Client: What chemical problem does this site on the DUF86 domain-containing protein from Methanobacteriaceae pose for a nanobody?

Consultant: Its largely helical surface mixes greasy side chains with acidic ones and a lysine. A binder must cover the hydrophobic parts while leaving each charge either water or a polar partner.

Client: Here is the target: MSDNKSNSAKNELPPISPEALSSFQENSTTLIKETVSRSLKHYHEVEHHGENAPQILTTGLEFTTKMLEAAMSMGEVSLLEDELKWAKDRLPHDGVKMKQVLHRFKIYRDVIQETLPSEYATEITAFMDWMINYQQAMIE

And the starting nanobody, numbered sequentially rather than by an antibody scheme: QVQLVETGGGLVQPGGSLRLSCTASGFTFSRYMATWYRQAPGKQRELVAVIMSDGRRANYTDSVRGRFTISRDNTKNMVYLQMNSLKPEDTAVYYCNVLTGSSWGQGTQVTVSS

The predicted pose of the binder on its target:
């Protein structure tokens, strides 16, 4: 499928279905909670906040969830691109490593795939895979 | 408790301008990005614009890019939408939103008609 998309840029994704969007919105608290739980097992290195790590991760995932919802509603990965570029410029000042963010995105993708009905999860993880690939490229 | 109040809507002719305002309370406003949505009669609510928490970056749906400008004033807990070159298809109730899972405000009606 390397050259057959006539109506879109190679990095464009269509808006997700209303049903997938509703499923994502209805489950967002569960998605965030489970992602935080798994992240705490893998991101033991949140140093300045051993006891504040759950809150810090939750707030970060609430931001990620809002941006993902917006991008999926609009069919606009450029919104995600802007967020990730801005975060790249800011993360060193906040002591947050880009690899930690990448690991969190991968966990969030797995939680989405495991929690939502598979047909809706497919639409949503297409956006998450785009985010993961973009974040990976910025690190490399 | 998060509360959002939208104001500034009205009736304008095509090509006109309006400036919408959103007052946010009940949370630390400057920590969160802000969004404007709109809902036309018989249609689903759609995202119009987003602005980063510090106000430095914004993005827009294609139908309003170049005509609408989102901005914020974190000292006043305000979000704004400047709407220029208004078209009949911009007719909708406009809502601001800040947090995933926040209650929606009442919105403000924008009507563009000759």
């Amino acid at each position: 499928m390397s050259d057959n998309k006539s109506n879109s840029a190679k990095n464009e994704l269509p808006p997700i279905s209303p049903e997938a969007l509703s499923s994502f919105q209805e489950n967002s608290t569960t998605l965030i909670k489970e992602t935080v739980s798994r992240s705490l097992k893998h991101y033991h290195e949140v140093e300045h906040h051993g006891e504040n790590a759950p809150q810090i991760l939750t707030t970060g995932l609430e931001f990620t969830t809002k941006m993902l919802e917006a991008a999926m509603s609009m069919g606009e990965v450029s919104l995600l691109e802007d967020e990730l570029k801005w975060a790249k410029d800011r993360l060193p000042h906040d002591g947050v490593k880009m690899k930690q963010v990448l690991h969190r995105f991968k966990i969030y993708r797995d939680v989405i795939q495991e929690t939502l009905p598979s047909e809706y999860a497919t639409e949503i993880t297409a956006f998450m895979d785009w985010m993961i690939n973009y974040q990976q490229a910025m690190i490399e | 408790q998060v509360q959002l109040v939208e104001t500034g809507g009205g009736l304008v002719q095509p090509g006109g301008s309006l400036r919408l305002s959103c007052t946010a309370s009940g949370f630390t406003f400057s920590r969160y990005m802000a969004t404007w949505y709109r809902q036309a009669p018989g249609k689903q609510r759609e995202l119009v614009a987003v602005i980063m928490s510090d106000g430095r970056r914004a993005n827009y749906t294609d139908s309003v890019r170049g005509r609408f400008t989102i901005s914020r004033d974190n000292t006043k807990n305000m979000v704004y939408l400047q709407m220029n070159s208004l078209k009949p298809e911009d007719t909708a109730v406009y809502y601001c939103n800040v947090l995933t899972g926040s209650s929606w405000g009442q919105g403000t009606q924008v009507t563009v008609s000759s």

Consultant: All structures and outcomes here are computed, not measured. Initially, binder Tyr32, Met33, Leu47 and Val50 cover target Phe63, Met67, Ala70, Met74 and Leu79. Each design makes substitutions in the baseline, the best binder so far.

Client: Do Arg31 to Glu and Met33 to Phe leave affinity intact?

Consultant: No, predicted affinity drops. In CDR1, Arg31 grazes target Phe63 and Met33 rests against target Lys66 and Met67. The variant has no reliable placement, so contacts cannot show which substitution hurts.

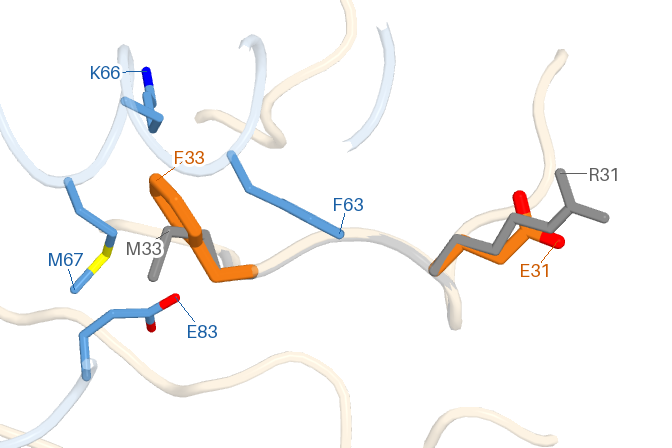
Met33 to Phe and Arg31 to Glu on the earlier pose near target Phe63, Lys66 and Met67, with old side chains gray, new ones orange and target residues blue. Dashes in these pictures mark polar contacts in a single prediction; some don't hold up in repeat predictions, and the text doesn't count them.

Client: In which direction do Arg57 to Lys, Asn59 to Pro and Val98 to Leu push binding?

Consultant: Downward, in the prediction. Arg57 forms a salt bridge with target Asp82, Asn59 meets target Leu79, and Val98 brushes target Lys66. The new pose is uncertain; lysine keeps the charge, but proline may distort CDR2.

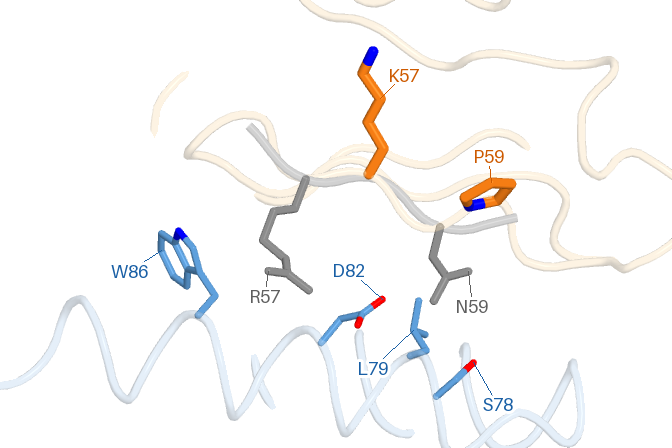
Asn59 to Pro and Arg57 to Lys on the earlier pose, near target Leu79 and Asp82.

Client: Is binding lower or higher after Asp54 to Ser and Leu99 to Arg?

Consultant: Lower, as modelled. The original residues only skim target Trp86 and Lys66, respectively, and no dependable pose emerges to explain the loss.

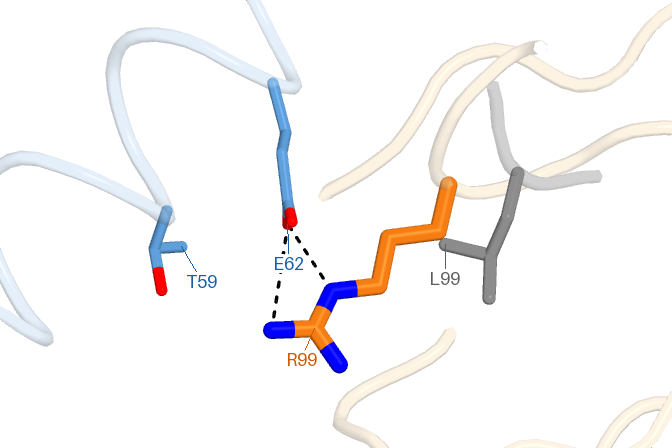
Leu99 to Arg, with target Thr59 and Glu62.

Client: Imagine the baseline with only Ser53 to Leu and Asn97 to Trp. How does affinity compare?

Consultant: Expected affinity is lower. Ser53 grazes target Trp86, and Asn97 hydrogen-bonds to target Lys66. Tryptophan lacks asparagine's acceptor oxygen, a plausible cost, though its placement is unresolved.

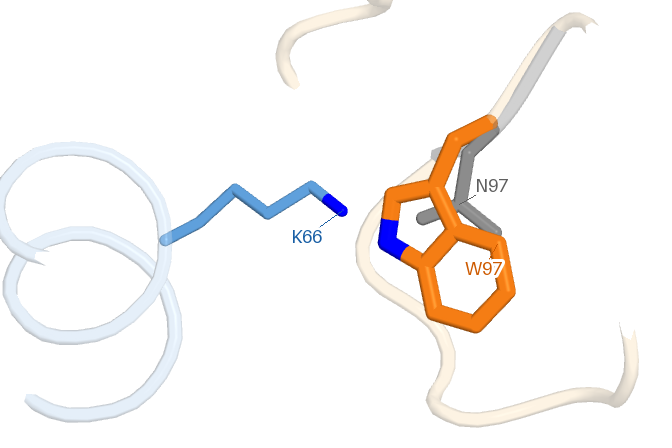
Asn97 to Trp on the earlier pose, beside target Lys66.

Client: Does affinity survive Ser30 to Asp and Leu99 to Phe?

Consultant: No, computed affinity falls. Ser30 has no stable contact and Leu99 hardly reaches target Lys66. Without a trustworthy new pose, the cause stays open.

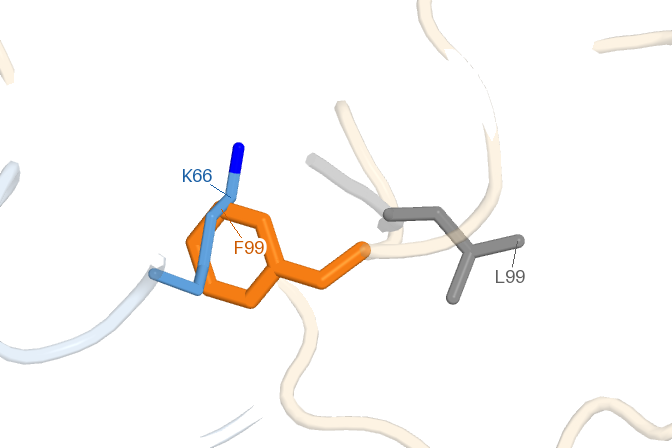
Leu99 to Phe on the earlier pose, beside target Lys66.

Client: Which way do Val50 to Ile, Asp54 to Thr and Thr100 to Asn move binding?

Consultant: Downward, by prediction. Val50 sits against target Leu79, Asp54 brushes target Trp86, and Thr100 skims the target around Glu62. The variant's pose is uncertain, and the effects cannot be separated.

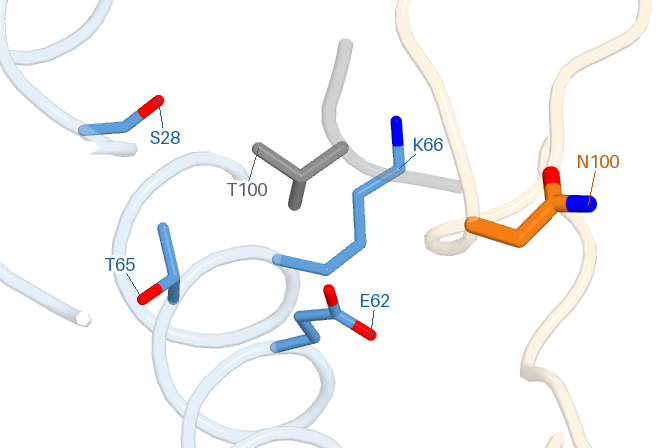
Thr100 to Asn on the earlier pose, near target Ser28, Glu62, Thr65 and Lys66.

Client: Is binding weaker or stronger with Thr35 to Ala and Asp54 to Leu?

Consultant: Predicted binding is weaker. These polar residues lightly touch target Lys66 and Trp86, respectively. Their nonpolar replacements yield no convincing pose, leaving the reason unclear.

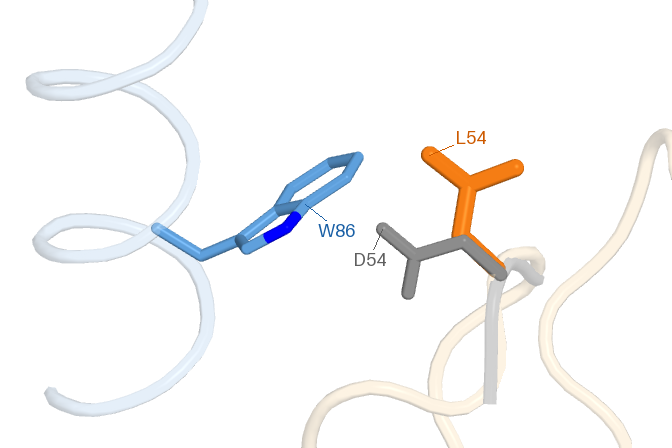
Asp54 to Leu on the earlier pose, beside target Trp86.

Client: Suppose only Met52 to Tyr and Arg57 to Tyr are made. How does affinity compare?

Consultant: It is modelled below the baseline. Met52 grazes target Glu83 and Trp86, while Arg57 pairs with target Asp82. Neutral tyrosine cannot keep that salt bridge, which may contribute, but the new contacts are unknown.

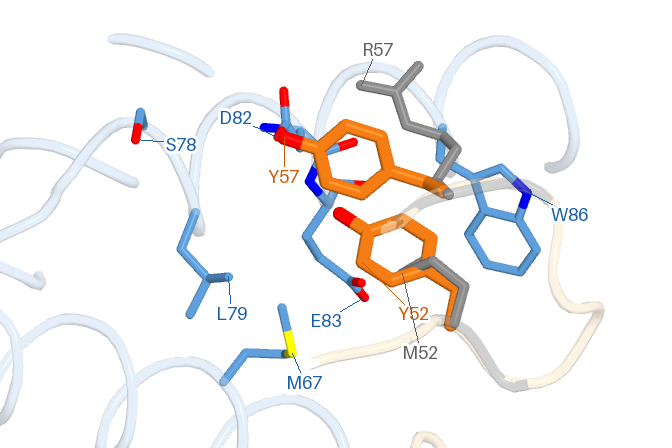
Met52 to Tyr and Arg57 to Tyr on the earlier pose, near target Asp82, Glu83 and Trp86.

Client: Do Gly101 to Ile and Ser102 to Asn leave affinity unchanged?

Consultant: No, predicted affinity rises greatly, and this becomes the baseline. Neither old CDR3 residue holds a steady contact. Now Ile101 lies against target Glu62, Thr65, Lys66 and Glu69, with a backbone-to-backbone hydrogen bond to that Glu62, which binder Asn102 also hydrogen-bonds. Isoleucine plausibly covers the carbon stretches of these polar side chains. The pose shifts too: binder Thr35 bonds to target Lys66, and binder Asn59 leaves target Leu79.

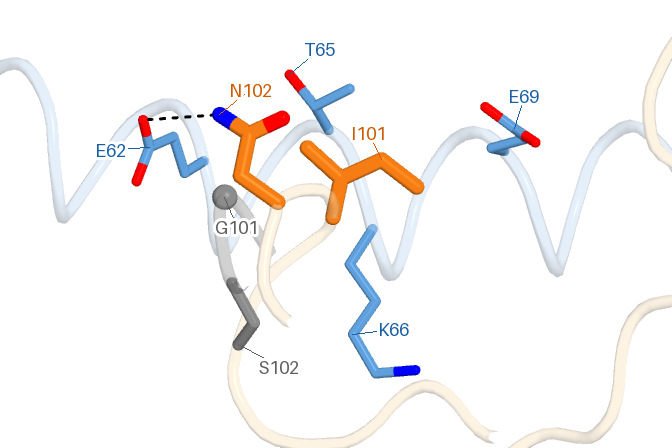
Gly101 to Ile and Ser102 to Asn, with the old binder laid onto the new pose, near target Glu62, Thr65, Lys66 and Glu69.

Client: Where do Thr35 to Trp and Asn59 to Asp push binding?

Consultant: Sharply downward, as computed. Thr35 hydrogen-bonds to target Lys66 and Asn59 touches target Met74. No reliable pose remains; tryptophan may crowd the interface, or aspartate may repel target Glu76.

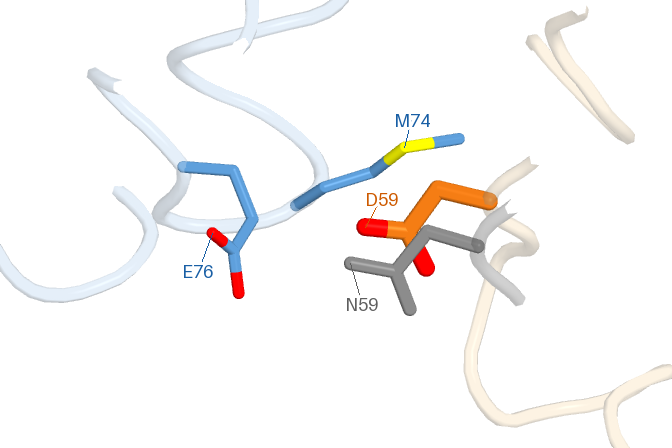
Asn59 to Asp, with target Met74 and Glu76.

Client: Is binding lower or higher after Arg31 to Ser, Ala34 to Met and Asn102 to Ser?

Consultant: Far lower, in the prediction. Arg31 lies against the like-charged target Arg90, Ala34 has no steady partner, and Asn102 bonds to target Glu62. Shorter serine might miss that bond, but the variant cannot be placed with confidence.

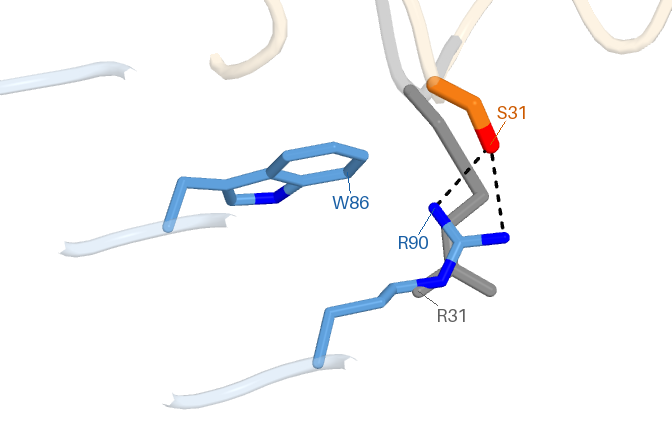
Arg31 to Ser, with target Trp86 and Arg90.

Client: Picture the baseline with just Arg31 to Glu and Ser53 to Arg. How does it compare?

Consultant: Expected affinity is lower. Position 31 leaves target Arg90 and just grazes target Trp86. Position 53, previously unengaged, gains a salt bridge to target Glu83 and leans on that tryptophan. However, the pose shifts, parting binder Tyr32 from target Phe63, and binder Met33 and Thr35 from target Lys66. Those losses may outweigh the gains.

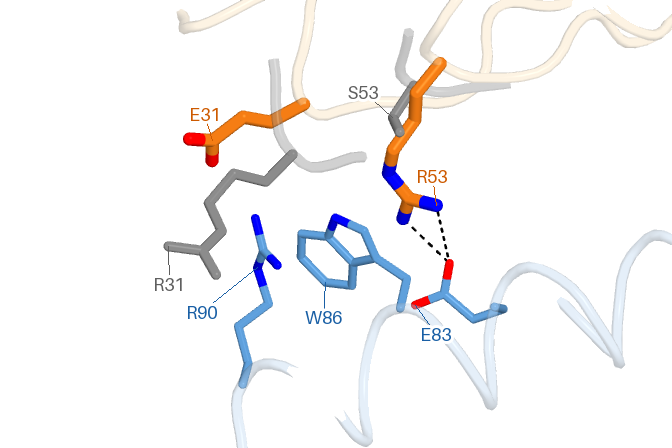
Ser53 to Arg and Arg31 to Glu, with target Glu83, Trp86 and Arg90.

Client: Is affinity preserved with Thr35 to His and Asn59 to Thr?

Consultant: No, modelled affinity drops steeply. Position 35 still bonds to target Lys66, and position 59 still meets target Met74. But binder Met33 and Asn97 lose their hold on that lysine, and binder Tyr37 its packing against target Glu69. Perhaps the larger histidine disturbs its neighbours.

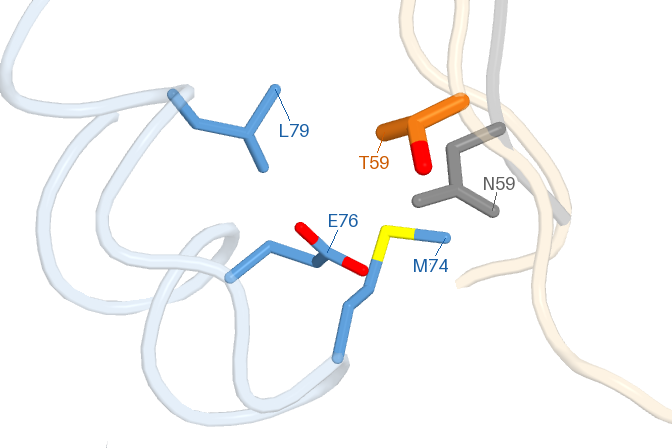
Asn59 to Thr, with target Met74, Glu76 and Leu79.

Client: In which direction do Leu99 to Phe and Ile101 to Pro take binding?

Consultant: Far downward, by prediction. Position 99 loosens against target Phe63. Pro101 keeps only packing against target Glu62, losing isoleucine's broader coverage and backbone bond, possibly because proline is rigid and has no amide hydrogen. Binder Arg45 also loses its salt bridge to target Glu69.

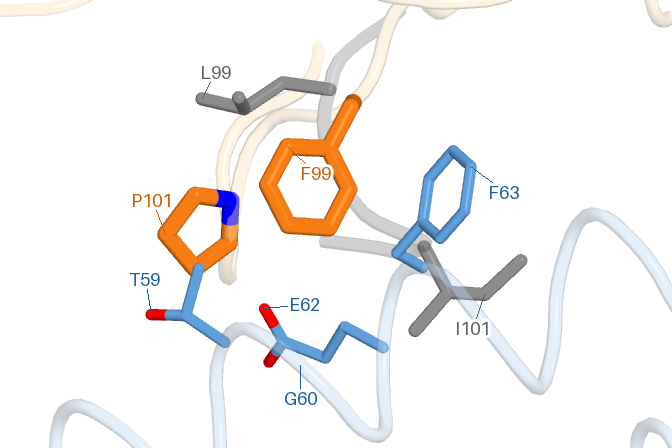
Ile101 to Pro and Leu99 to Phe, with the old binder laid onto the new pose, near target Glu62 and Phe63.

Client: Does binding end up lower or higher with Arg31 to Gly and Ile101 to Val?

Consultant: Much lower, as computed. Glycine removes the side chain touching target Arg90, and valine shortens the one spanning target Glu62 to Glu69. Reduced packing could matter, though no credible pose confirms it.

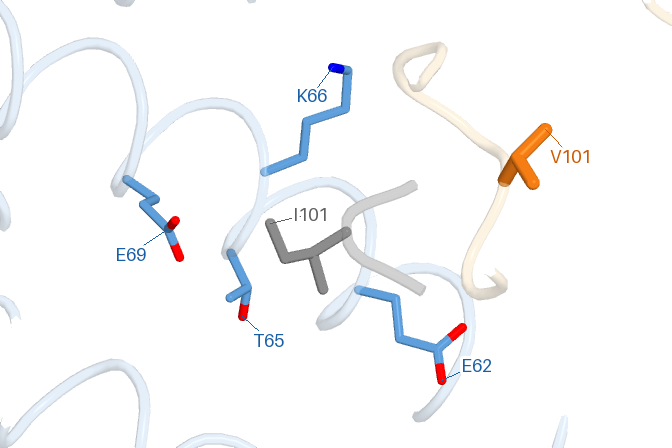
Ile101 to Val on the earlier pose, near target Glu62, Thr65, Lys66 and Glu69.

Client: Imagine changing only Ser53 to Arg and Ala58 to Thr. How does affinity compare?

Consultant: Predicted affinity is higher, making this the baseline. Where serine has no steady contact, Arg53 forms a salt bridge with target Glu83 and rests on target Trp86; its flat, positive tip suits both acids and aromatic rings. Position 58 stays unengaged. Arginine is the visible gain but is not isolated, and it fares worse when paired with Arg31 to Glu instead.

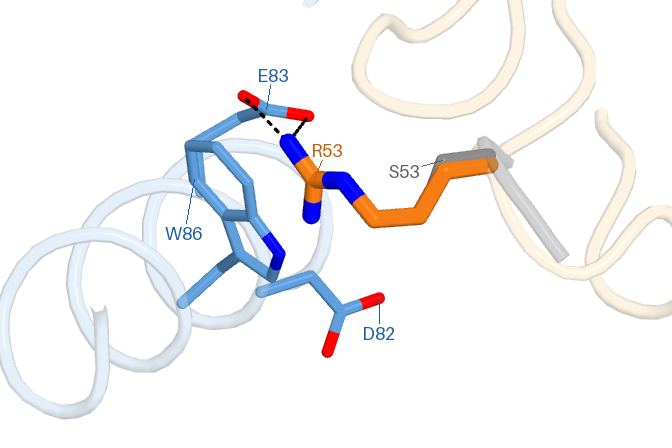
Ser53 to Arg, with target Asp82, Glu83 and Trp86.

Client: Do Arg31 to Glu, Met33 to Phe and Val50 to Met leave affinity intact?

Consultant: Modelled affinity actually increases, and all three join the baseline. Position 31 stays against target Trp86. Phe33 keeps methionine's contacts with target Lys66 and Met67, adds a backbone hydrogen bond to that lysine, and reaches target Ala70, Leu79 and Glu83. Met50 keeps target Leu79 and adds target Glu76, while binder Met52 gains packing nearby. Fuller coverage probably helps, but the first two substitutions hurt the starting design, so context appears to matter.

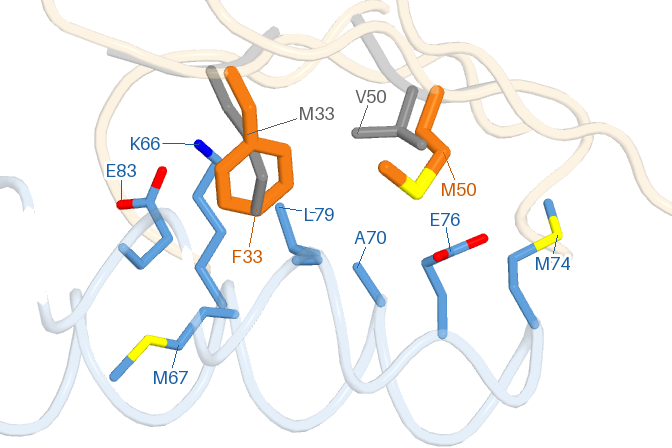
Met33 to Phe and Val50 to Met, with target Lys66, Met67, Ala70, Glu76 and Leu79.

Client: Which way do Leu99 to Phe and Thr100 to Gly push binding?

Consultant: Strongly downward, in the prediction. Phe99 presses on target Phe63, Lys66 and Met67, where leucine makes only glancing contact, but Gly100 gives up threonine's packing against target Glu62 and Phe63. Binder Phe33 loses target Lys66, and binder Tyr37 its bond to target Glu69. The new ring may compete for space, or glycine may loosen CDR3.

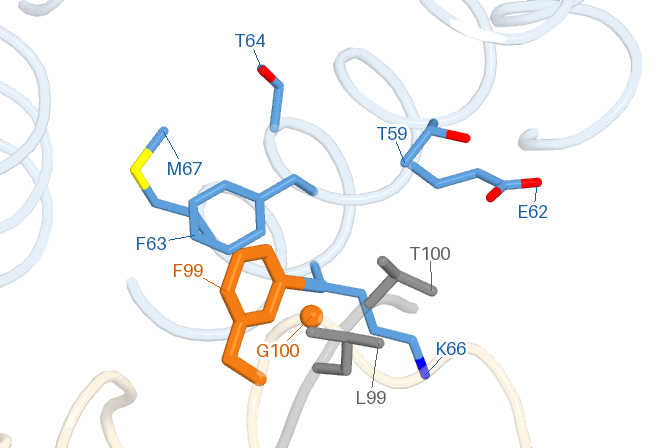
Leu99 to Phe and Thr100 to Gly, with target Glu62, Phe63, Lys66 and Met67.

Client: Which design is best overall?

Consultant: The one carrying Glu31, Phe33, Met50, Arg53, Thr58, Ile101 and Asn102, predicted to bind far better than the start: QVQLVETGGGLVQPGGSLRLSCTASGFTFSEYFATWYRQAPGKQRELVAMIMRDGRRTNYTDSVRGRFTISRDNTKNMVYLQMNSLKPEDTAVYYCNVLTINSWGQGTQVTVSS

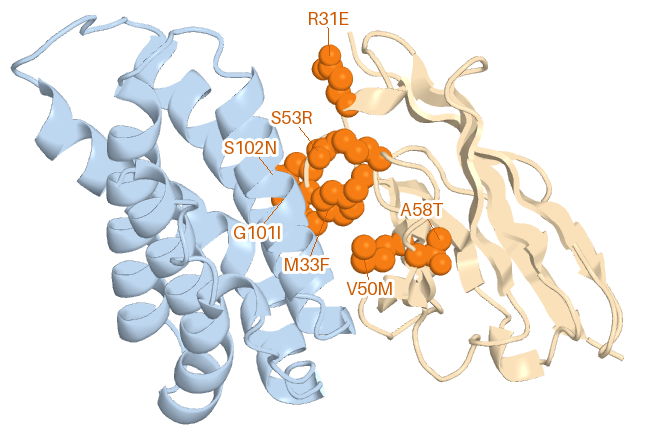
The final complex, with the target pale blue, the binder pale orange and side chains that differ from the start as orange spheres.

Client: What does this target want from a binder?

Consultant: The predictions favor hydrophobic side chains at binder positions 32, 33, 47, 50 and 52, covering the target from Phe63 to Leu79. In CDR3, they favor bulky, nonpolar Ile101 together with hydrogen-bonding Asn102 at target Glu62. Arginines answer the other acids: binder Arg45 at target Glu69, Arg57 at target Asp82, and Arg53 at target Asp82 and Glu83.

They disfavor designs that disturb the contacts around target Lys66, put rings at binder positions 35, 97 or 99, or swap binder Ile101 for valine or proline. Because the substitutions always come in groups, each preference is an inference.